# Mutating a nanobody against 7,8-dihydroneopterin aldolase

Target, 7,8-dihydroneopterin aldolase from Bacteroidota: MVTIKLKQLRFFAHHGLYEEERKVSNEFIVDLEVAFESSIAVIKKMNETINYIKLYELVKADMLQTTDLIETLAMKISNNIHESYPRVKKVSILITKKYPPVINFSGNVAVSYVKEY

Starting nanobody, numbered sequentially along the chain: QVQLQESGGGLVQPGGSLRLSCAASGDVFDIFRAGWYRQAPGHQRELVAVKISDDDADYTESVKGRFTISRDNARKMVYLQMNSLKPEDTAVYYCNAALRVRLGGDDRLRYYWGQGTQVTVSS

Predicted structure:
């Protein structure tokens, strides 16, 4: 099992249900792990692995599409990765919303989603 | 307005061939991901074939060696060549693509579905 990790991906977006979240750009941090089985002893060519730049583009596509719940966002990203690379066996994603601008809340909120395929 | 439209479905005998086409219309720069799905009555929609950028295509096991996905970026077309068709291939076939469009000064990937085309394989 080979796991590709994209760590601390930084995005500015408007995800959330609250009006203040939609008005101001908020910082999001995404940590992604994608696991697949290698059918060869040693990976030597790009078509034997998954290009991490293309994984980043898939994450970015969904992160730049305003979504009401970060749970939904995490599930969409996971499914879109597997649909793009059907040999993926597991996706683990953590989406952190940094200091959401909501009254009566101070801190970060995160959703962790793990899907086996 | 960006849209996907399938064509090329129909009735064919077992062992026959069909070529499905999917046209992306509107202000589209690139086809990042091209995919075909199918749904038979009483079944869930399943992936048939997918090709991302210049990567090798992936296929569901039941169609390997018989089906070939391809794309034409210049014409914004996605194709599915289906050979050696079997009654089990009978389904509505849907085109799905991640297309690059320009929004707000940036390139954006957006996901689109077609409306489906019926393929029937029958004696």
């Amino acid at each position: 099992m080979v796991t590709i990790k994209l760590k601390q991906l930084r995005f500015f977006a408007h995800h959330g249900l609250y009006e203040e979240e939609r008005k101001v750009s908020n910082e999001f941090i995404v940590d992604l792990e994608v696991a697949f089985e290698s059918s060869i002893a040693v990976i030597k060519k790009m078509n034997e692995t998954i290009n991490y730049i293309k994984l980043y583009e898939l994450v970015k596509a969904d992160m730049l599409q305003t979504t009401d719940l970060i749970e939904t966002l995490a599930m969409k990203i996971s499914n879109n990765i597997h649909e793009s690379y059907p040999r993926v066996k597991k996706v683990s994603i953590l989406i952190t919303k940094k200091y959401p601008p909501v009254i009566n809340f101070s801190g970060n909120v995160a959703v962790s989603y793990v899907k086996e395929y | 307005q960006v849209q996907l439209q399938e064509s090329g479905g129909g009735l064919v005998q077992p062992g026959g061939s069909l070529r499905l086409s999917c046209a992306a219309s509107g202000d589209v720069f690139d086809i990042f991901r091209a995919g075909w799905y199918r749904q038979a009555p009483g079944h869930q929609r399943e992936l048939v074939a997918v090709k991302i950028s210049d990567d090798d295509a992936d296929y569901t096991e039941s169609v390997k060696g018989r089906f070939t996905i391809s794309r034409d970026n210049a014409r914004k077309m996605v194709y599915l060549q289906m050979n050696s068709l079997k009654p089990e291939d009978t389904a509505v076939y849907y085109c799905n693509a991640a297309l690059r469009v320009r929004l707000g000064g940036d390139d954006r990937l957006r996901y689109y579905w077609g409306q489906g085309t019926q393929v029937t394989v029958s004696s």

All structures and changes in binding were predicted by computation, and none was checked by experiment.

## D to V at position 58

The nanobody's D58, in CDR2, rested against the target's P86. Due to the mutation to V, the predicted interaction was severely undermined. No reliable pose emerged, and the original contact did not explain why a small hydrophobic residue fared so badly beside proline. The starting sequence remained the working design.

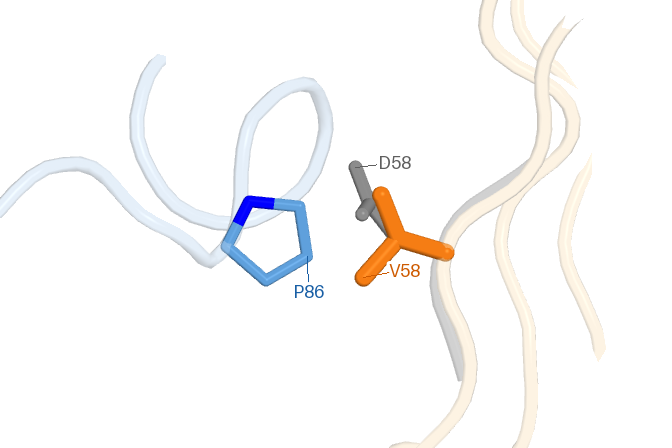
D to V at position 58, overlaid on the earlier pose, with the old side chain gray, the new one orange and target P86 blue. Here and below, any dashes link polar atoms that lie close in one sampled model; the text follows the consensus of the predictions, so the two can differ.

## A to L at position 98

A98, in the nanobody's CDR3, had no consistent contact with the target. Incorporating L boosted predicted affinity, and this variant became the working design. L98 reached A61 on a target helix, probably filling space that alanine left empty. The gain came although the nanobody's L47, R100 and L109 lost contact with target P86, E57 and A61, respectively.

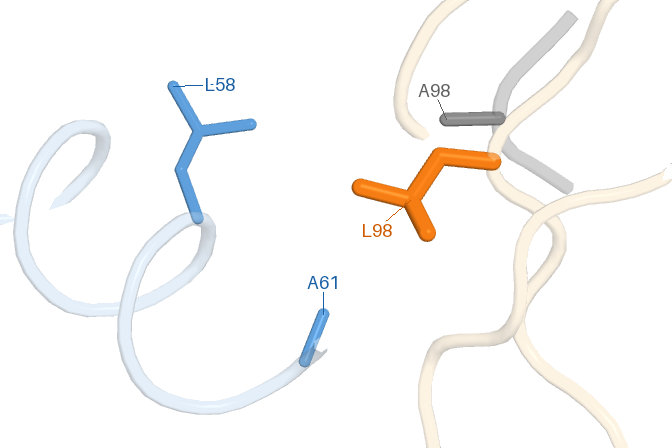
A to L at position 98, with target L58 and A61.

## F to L at position 32

In CDR1, F32 lay against the target's K54 and E57. The variant with L bound far worse in the prediction and was set aside. It could not be placed with confidence, suggesting that leucine was a poor substitute for a flat ring against the carbon stems of those charged residues.

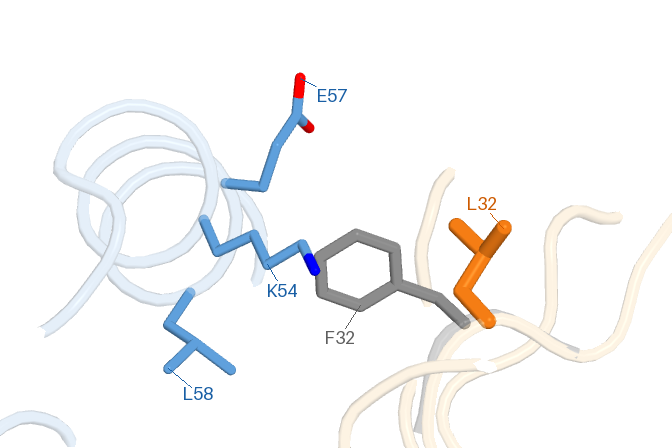
F to L at position 32, overlaid on the earlier pose, with target K54, E57 and L58.

## L to V at position 109

The nanobody's L109, in CDR3, touched the target's E57. With V there, predicted binding weakened sharply. No dependable complex was found, perhaps because the shorter side chain could not reach the helix.

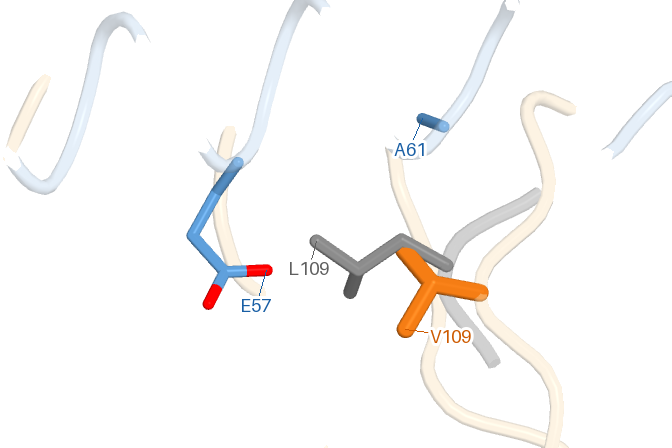
L to V at position 109, overlaid on the earlier pose, with target E57 and A61.

## L to F at position 109

The same leucine, still beside target E57, was next changed to F. As a result, much of the predicted affinity was lost. The pose was again uncertain. Hydrophobic character alone was apparently insufficient, and the rigid ring may have been too bulky.

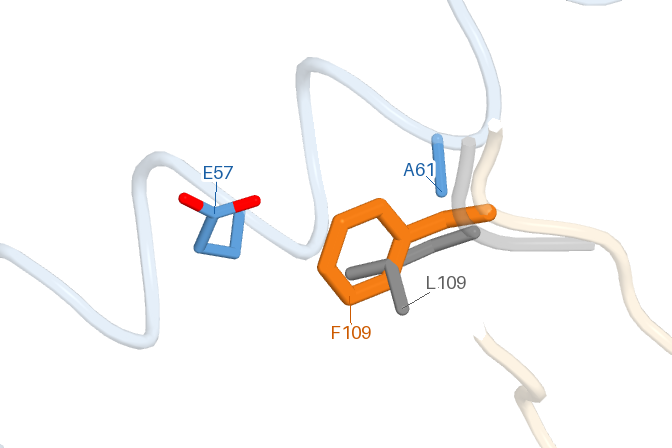
L to F at position 109, overlaid on the earlier pose, with target E57 and A61.

## L to K at position 109

Mutating L109 to K put a positive charge at the position touching target E57. One would expect this variant to bind far more weakly than the working design. A salt bridge was conceivable, but no convincing pose appeared. Together, the V, F and K variants suggested that this site depended on the shape of leucine, which was retained.

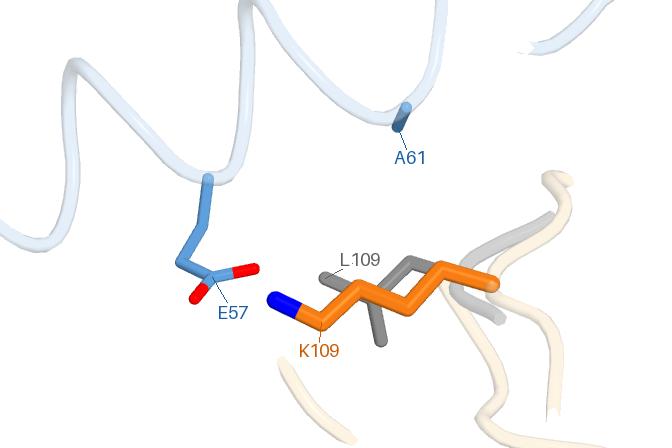
L to K at position 109, overlaid on the earlier pose, with target E57 and A61.

## D to Y at position 58

The nanobody's D58, next to target P86, was exchanged for Y. The predicted interaction was essentially undisturbed by this mutation, which was not kept. Y58 also leaned on P86, so there seemed to be room for a ring, though this one brought no clear benefit.

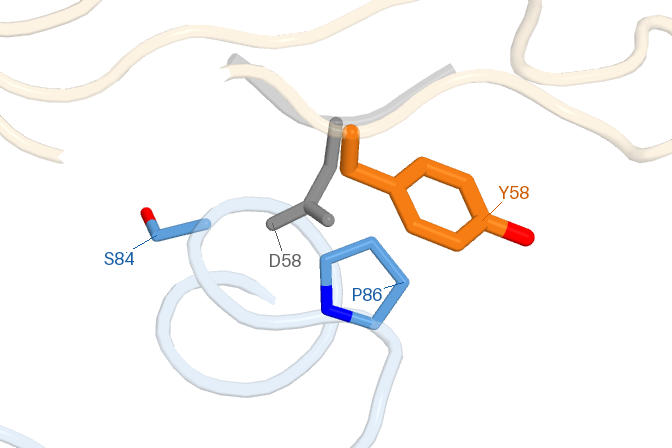
D to Y at position 58, with target S84 and P86.

## R to Q at position 33

R33, in CDR1, formed a salt bridge with target E83, hydrogen-bonded to the backbone of N80, and both touched and hydrogen-bonded to S84. Incorporating Q greatly reduced computed affinity, so R33 stayed. The variant had no well-defined placement. Glutamine, shorter and neutral, probably could not span the same polar network.

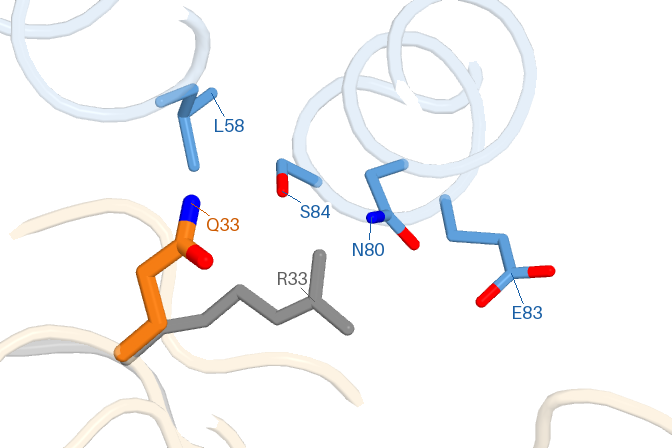
R to Q at position 33, overlaid on the earlier pose, with target L58, N80, E83 and S84.

## D to W at position 58

D58 of the working design still adjoined target P86 when it was mutated to W. This variant was predicted to bind the target better and was carried forward. W58 kept the proline contact, while the nanobody's R33 lost its salt bridge to target E83. Since valine had been harmful and tyrosine neutral, the advantage plausibly came from the broader aromatic face that tryptophan offered the proline ring.

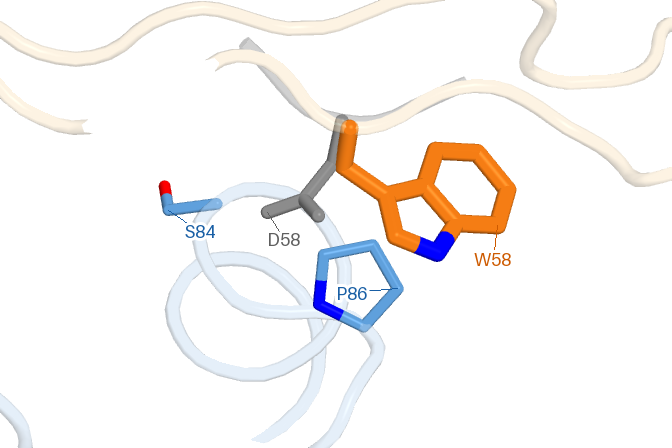
D to W at position 58, with target S84 and P86.

## F to L at position 32, alongside W58

In the new working design, F32 contacted target K54, E57 and L58. With L in its place, modelled binding weakened greatly, and the mutation was dropped. This time a pose was available, in which L32 touched only E57 and the nanobody's D55 lost its packing and salt bridge with target K54. New contacts from the nanobody's S53, R100 and L109 apparently did not compensate for the reduced coverage of the helix.

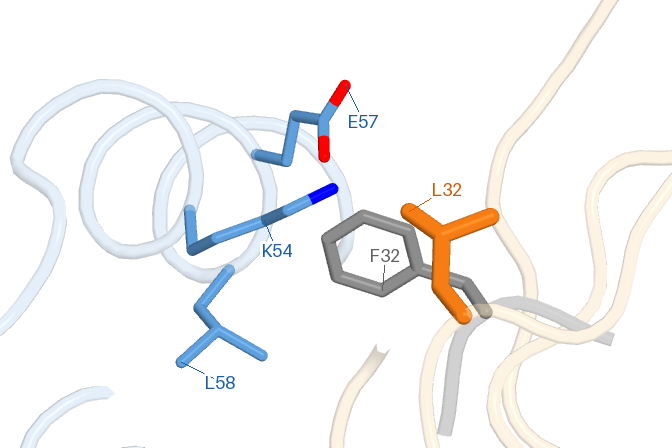
F to L at position 32, with target K54, E57 and L58.

## I to E at position 52

I52, in CDR2, nestled against the target's L58 and Y85. As a result of the mutation to E, predicted affinity fell steeply, and I52 was retained. No trustworthy arrangement emerged, likely reflecting the cost of burying a charge against largely nonpolar side chains.

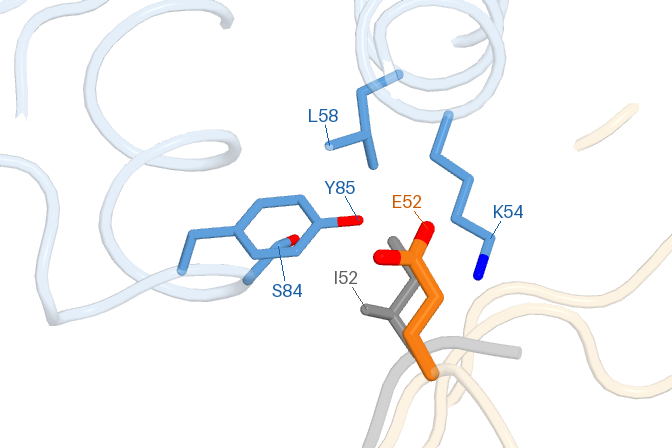
I to E at position 52, overlaid on the earlier pose, with target K54, L58, S84 and Y85.

## V to D at position 50

V50, also in CDR2, sat against target S84 and P86. The variant with D was expected to bind much more weakly than the working design and was discarded. Its pose was unresolved. Aspartate would presumably have had to shed water here without a positive partner to repay the cost.

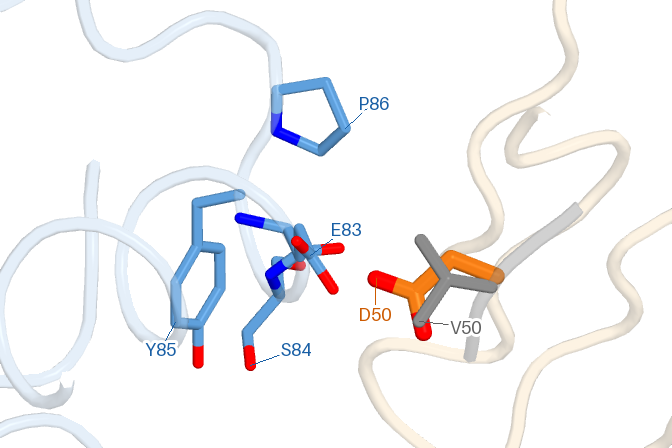
V to D at position 50, overlaid on the earlier pose, with target E83, S84, Y85 and P86.

## F to K at position 32

The nanobody's F32, spanning target K54, E57 and L58, was changed to K. Due to this mutation, the computed interaction was badly undermined, and F32 stayed. No credible pose resulted. Repulsion from target K54 may have contributed, but the leucine variants pointed to loss of the ring as the shared problem.

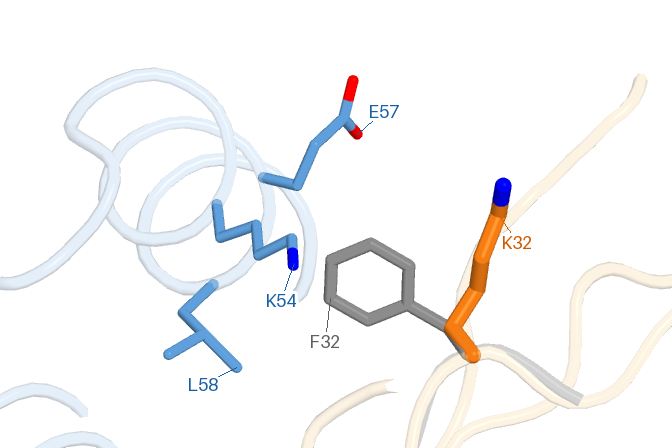
F to K at position 32, overlaid on the earlier pose, with target K54, E57 and L58.

## Y to G at position 111

Y111, in CDR3, lay against the target's N80. Incorporating G did not appreciably alter predicted affinity, and the working design was unchanged. G111 made no lasting contact. Elsewhere, the nanobody's R33 gained bonds to target N80 and E83, and R100 to E57, while its S53 and D55 lost contacts around target K54 and Y85. The tyrosine appeared dispensable.

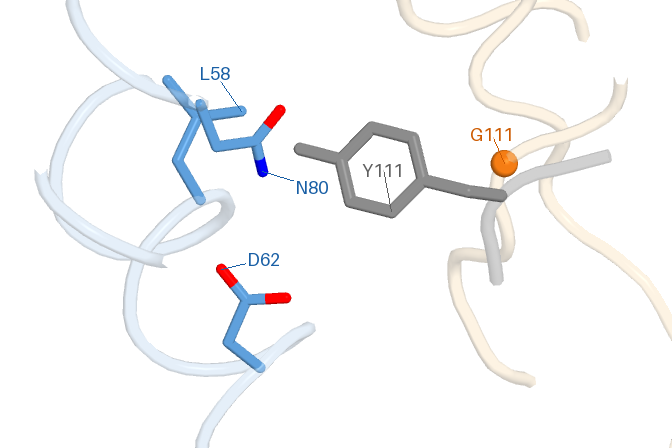
Y to G at position 111, with target L58, D62 and N80.

## S to E at position 53

S53, in CDR2, touched the target's K54. The variant with E bound better in the prediction and became the working design. E53 preserved that contact and added a salt bridge to K54, the likely source of the gain. It joined the nanobody's D55 in pairing with this lysine.

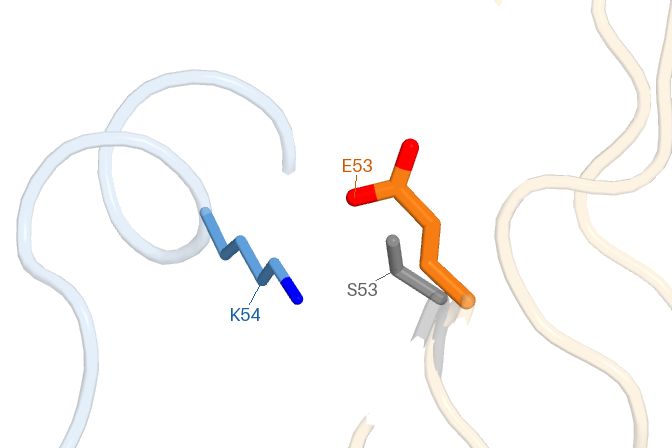
S to E at position 53, with target K54.

## Y to N at position 111

The nanobody's Y111 still rested on target N80. With N substituted, predicted binding held roughly steady, and the mutation was not adopted. N111 found no stable partner. The nanobody's R33, R100 and L109 gained contacts as its Y37, L47 and L98 lost them, again suggesting that the interface could adjust to losing this ring.

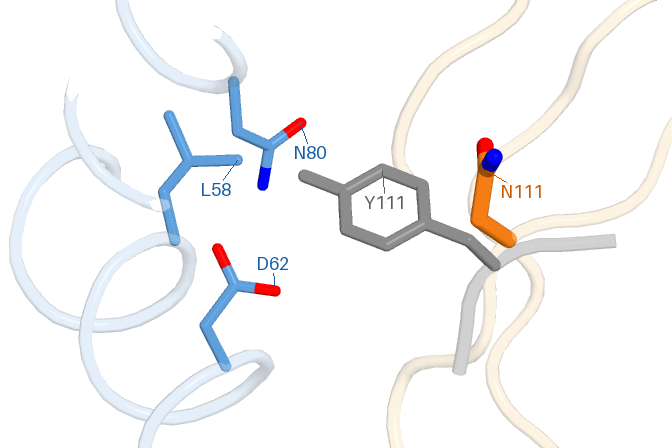
Y to N at position 111, with target L58, D62 and N80.

## R to V at position 108

R108, in CDR3, hydrogen-bonded to the backbone of target L64. As a result of the mutation to V, predicted affinity was neither clearly gained nor lost, so R108 remained. V108 did not engage the target consistently, but the nanobody's R110 took over the backbone bond, which may have cushioned the change.

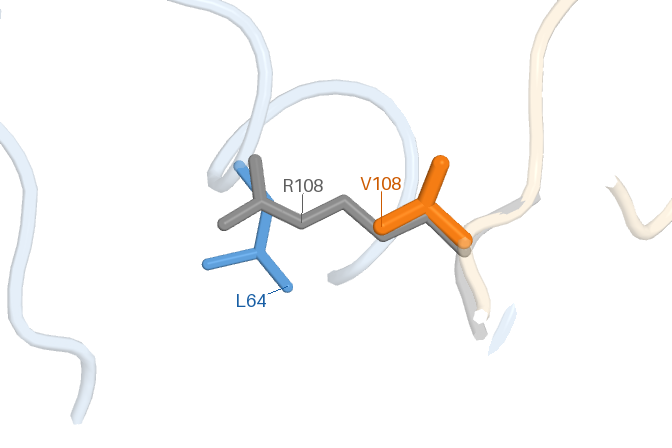
R to V at position 108, with target L64.

## The resulting design

The best design combined A to L at position 98, D to W at position 58 and S to E at position 53. It was predicted to bind far better than the starting nanobody, with a confidently modelled interface.

Final sequence: QVQLQESGGGLVQPGGSLRLSCAASGDVFDIFRAGWYRQAPGHQRELVAVKIEDDDAWYTESVKGRFTISRDNARKMVYLQMNSLKPEDTAVYYCNALLRVRLGGDDRLRYYWGQGTQVTVSS

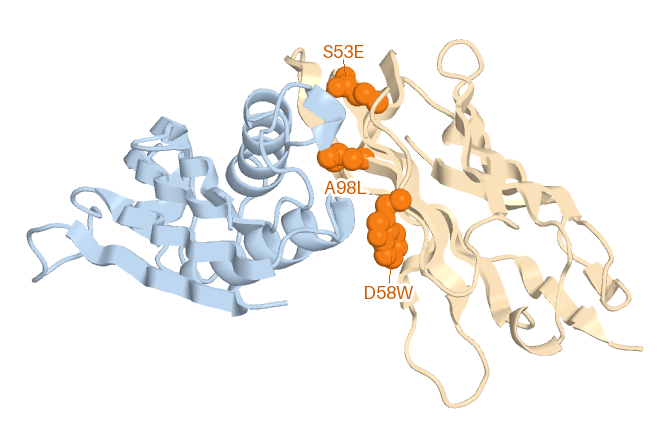
The final complex, with the target pale blue, the nanobody pale orange and the mutated side chains as orange spheres.

## What the predictions favored

The predictions favored closely fitted hydrophobic side chains along the target helix bearing K54, E57, L58 and A61, supplied by the nanobody's F32, L98 and L109. Around target S84, Y85 and P86, they favored nonpolar V50 and I52 and the broad ring of W58 on the binder.

Charge was favored where it had a partner, with the binder's E53 joining D55 at target K54, and its R33 reaching target N80 and S84. Binder positions 108 and 111 tolerated the replacements tried.

The binder changes to avoid were acids at 50 or 52, loss of the ring at 32, glutamine at 33, valine at 58, and a smaller, aromatic or positively charged replacement for leucine at 109.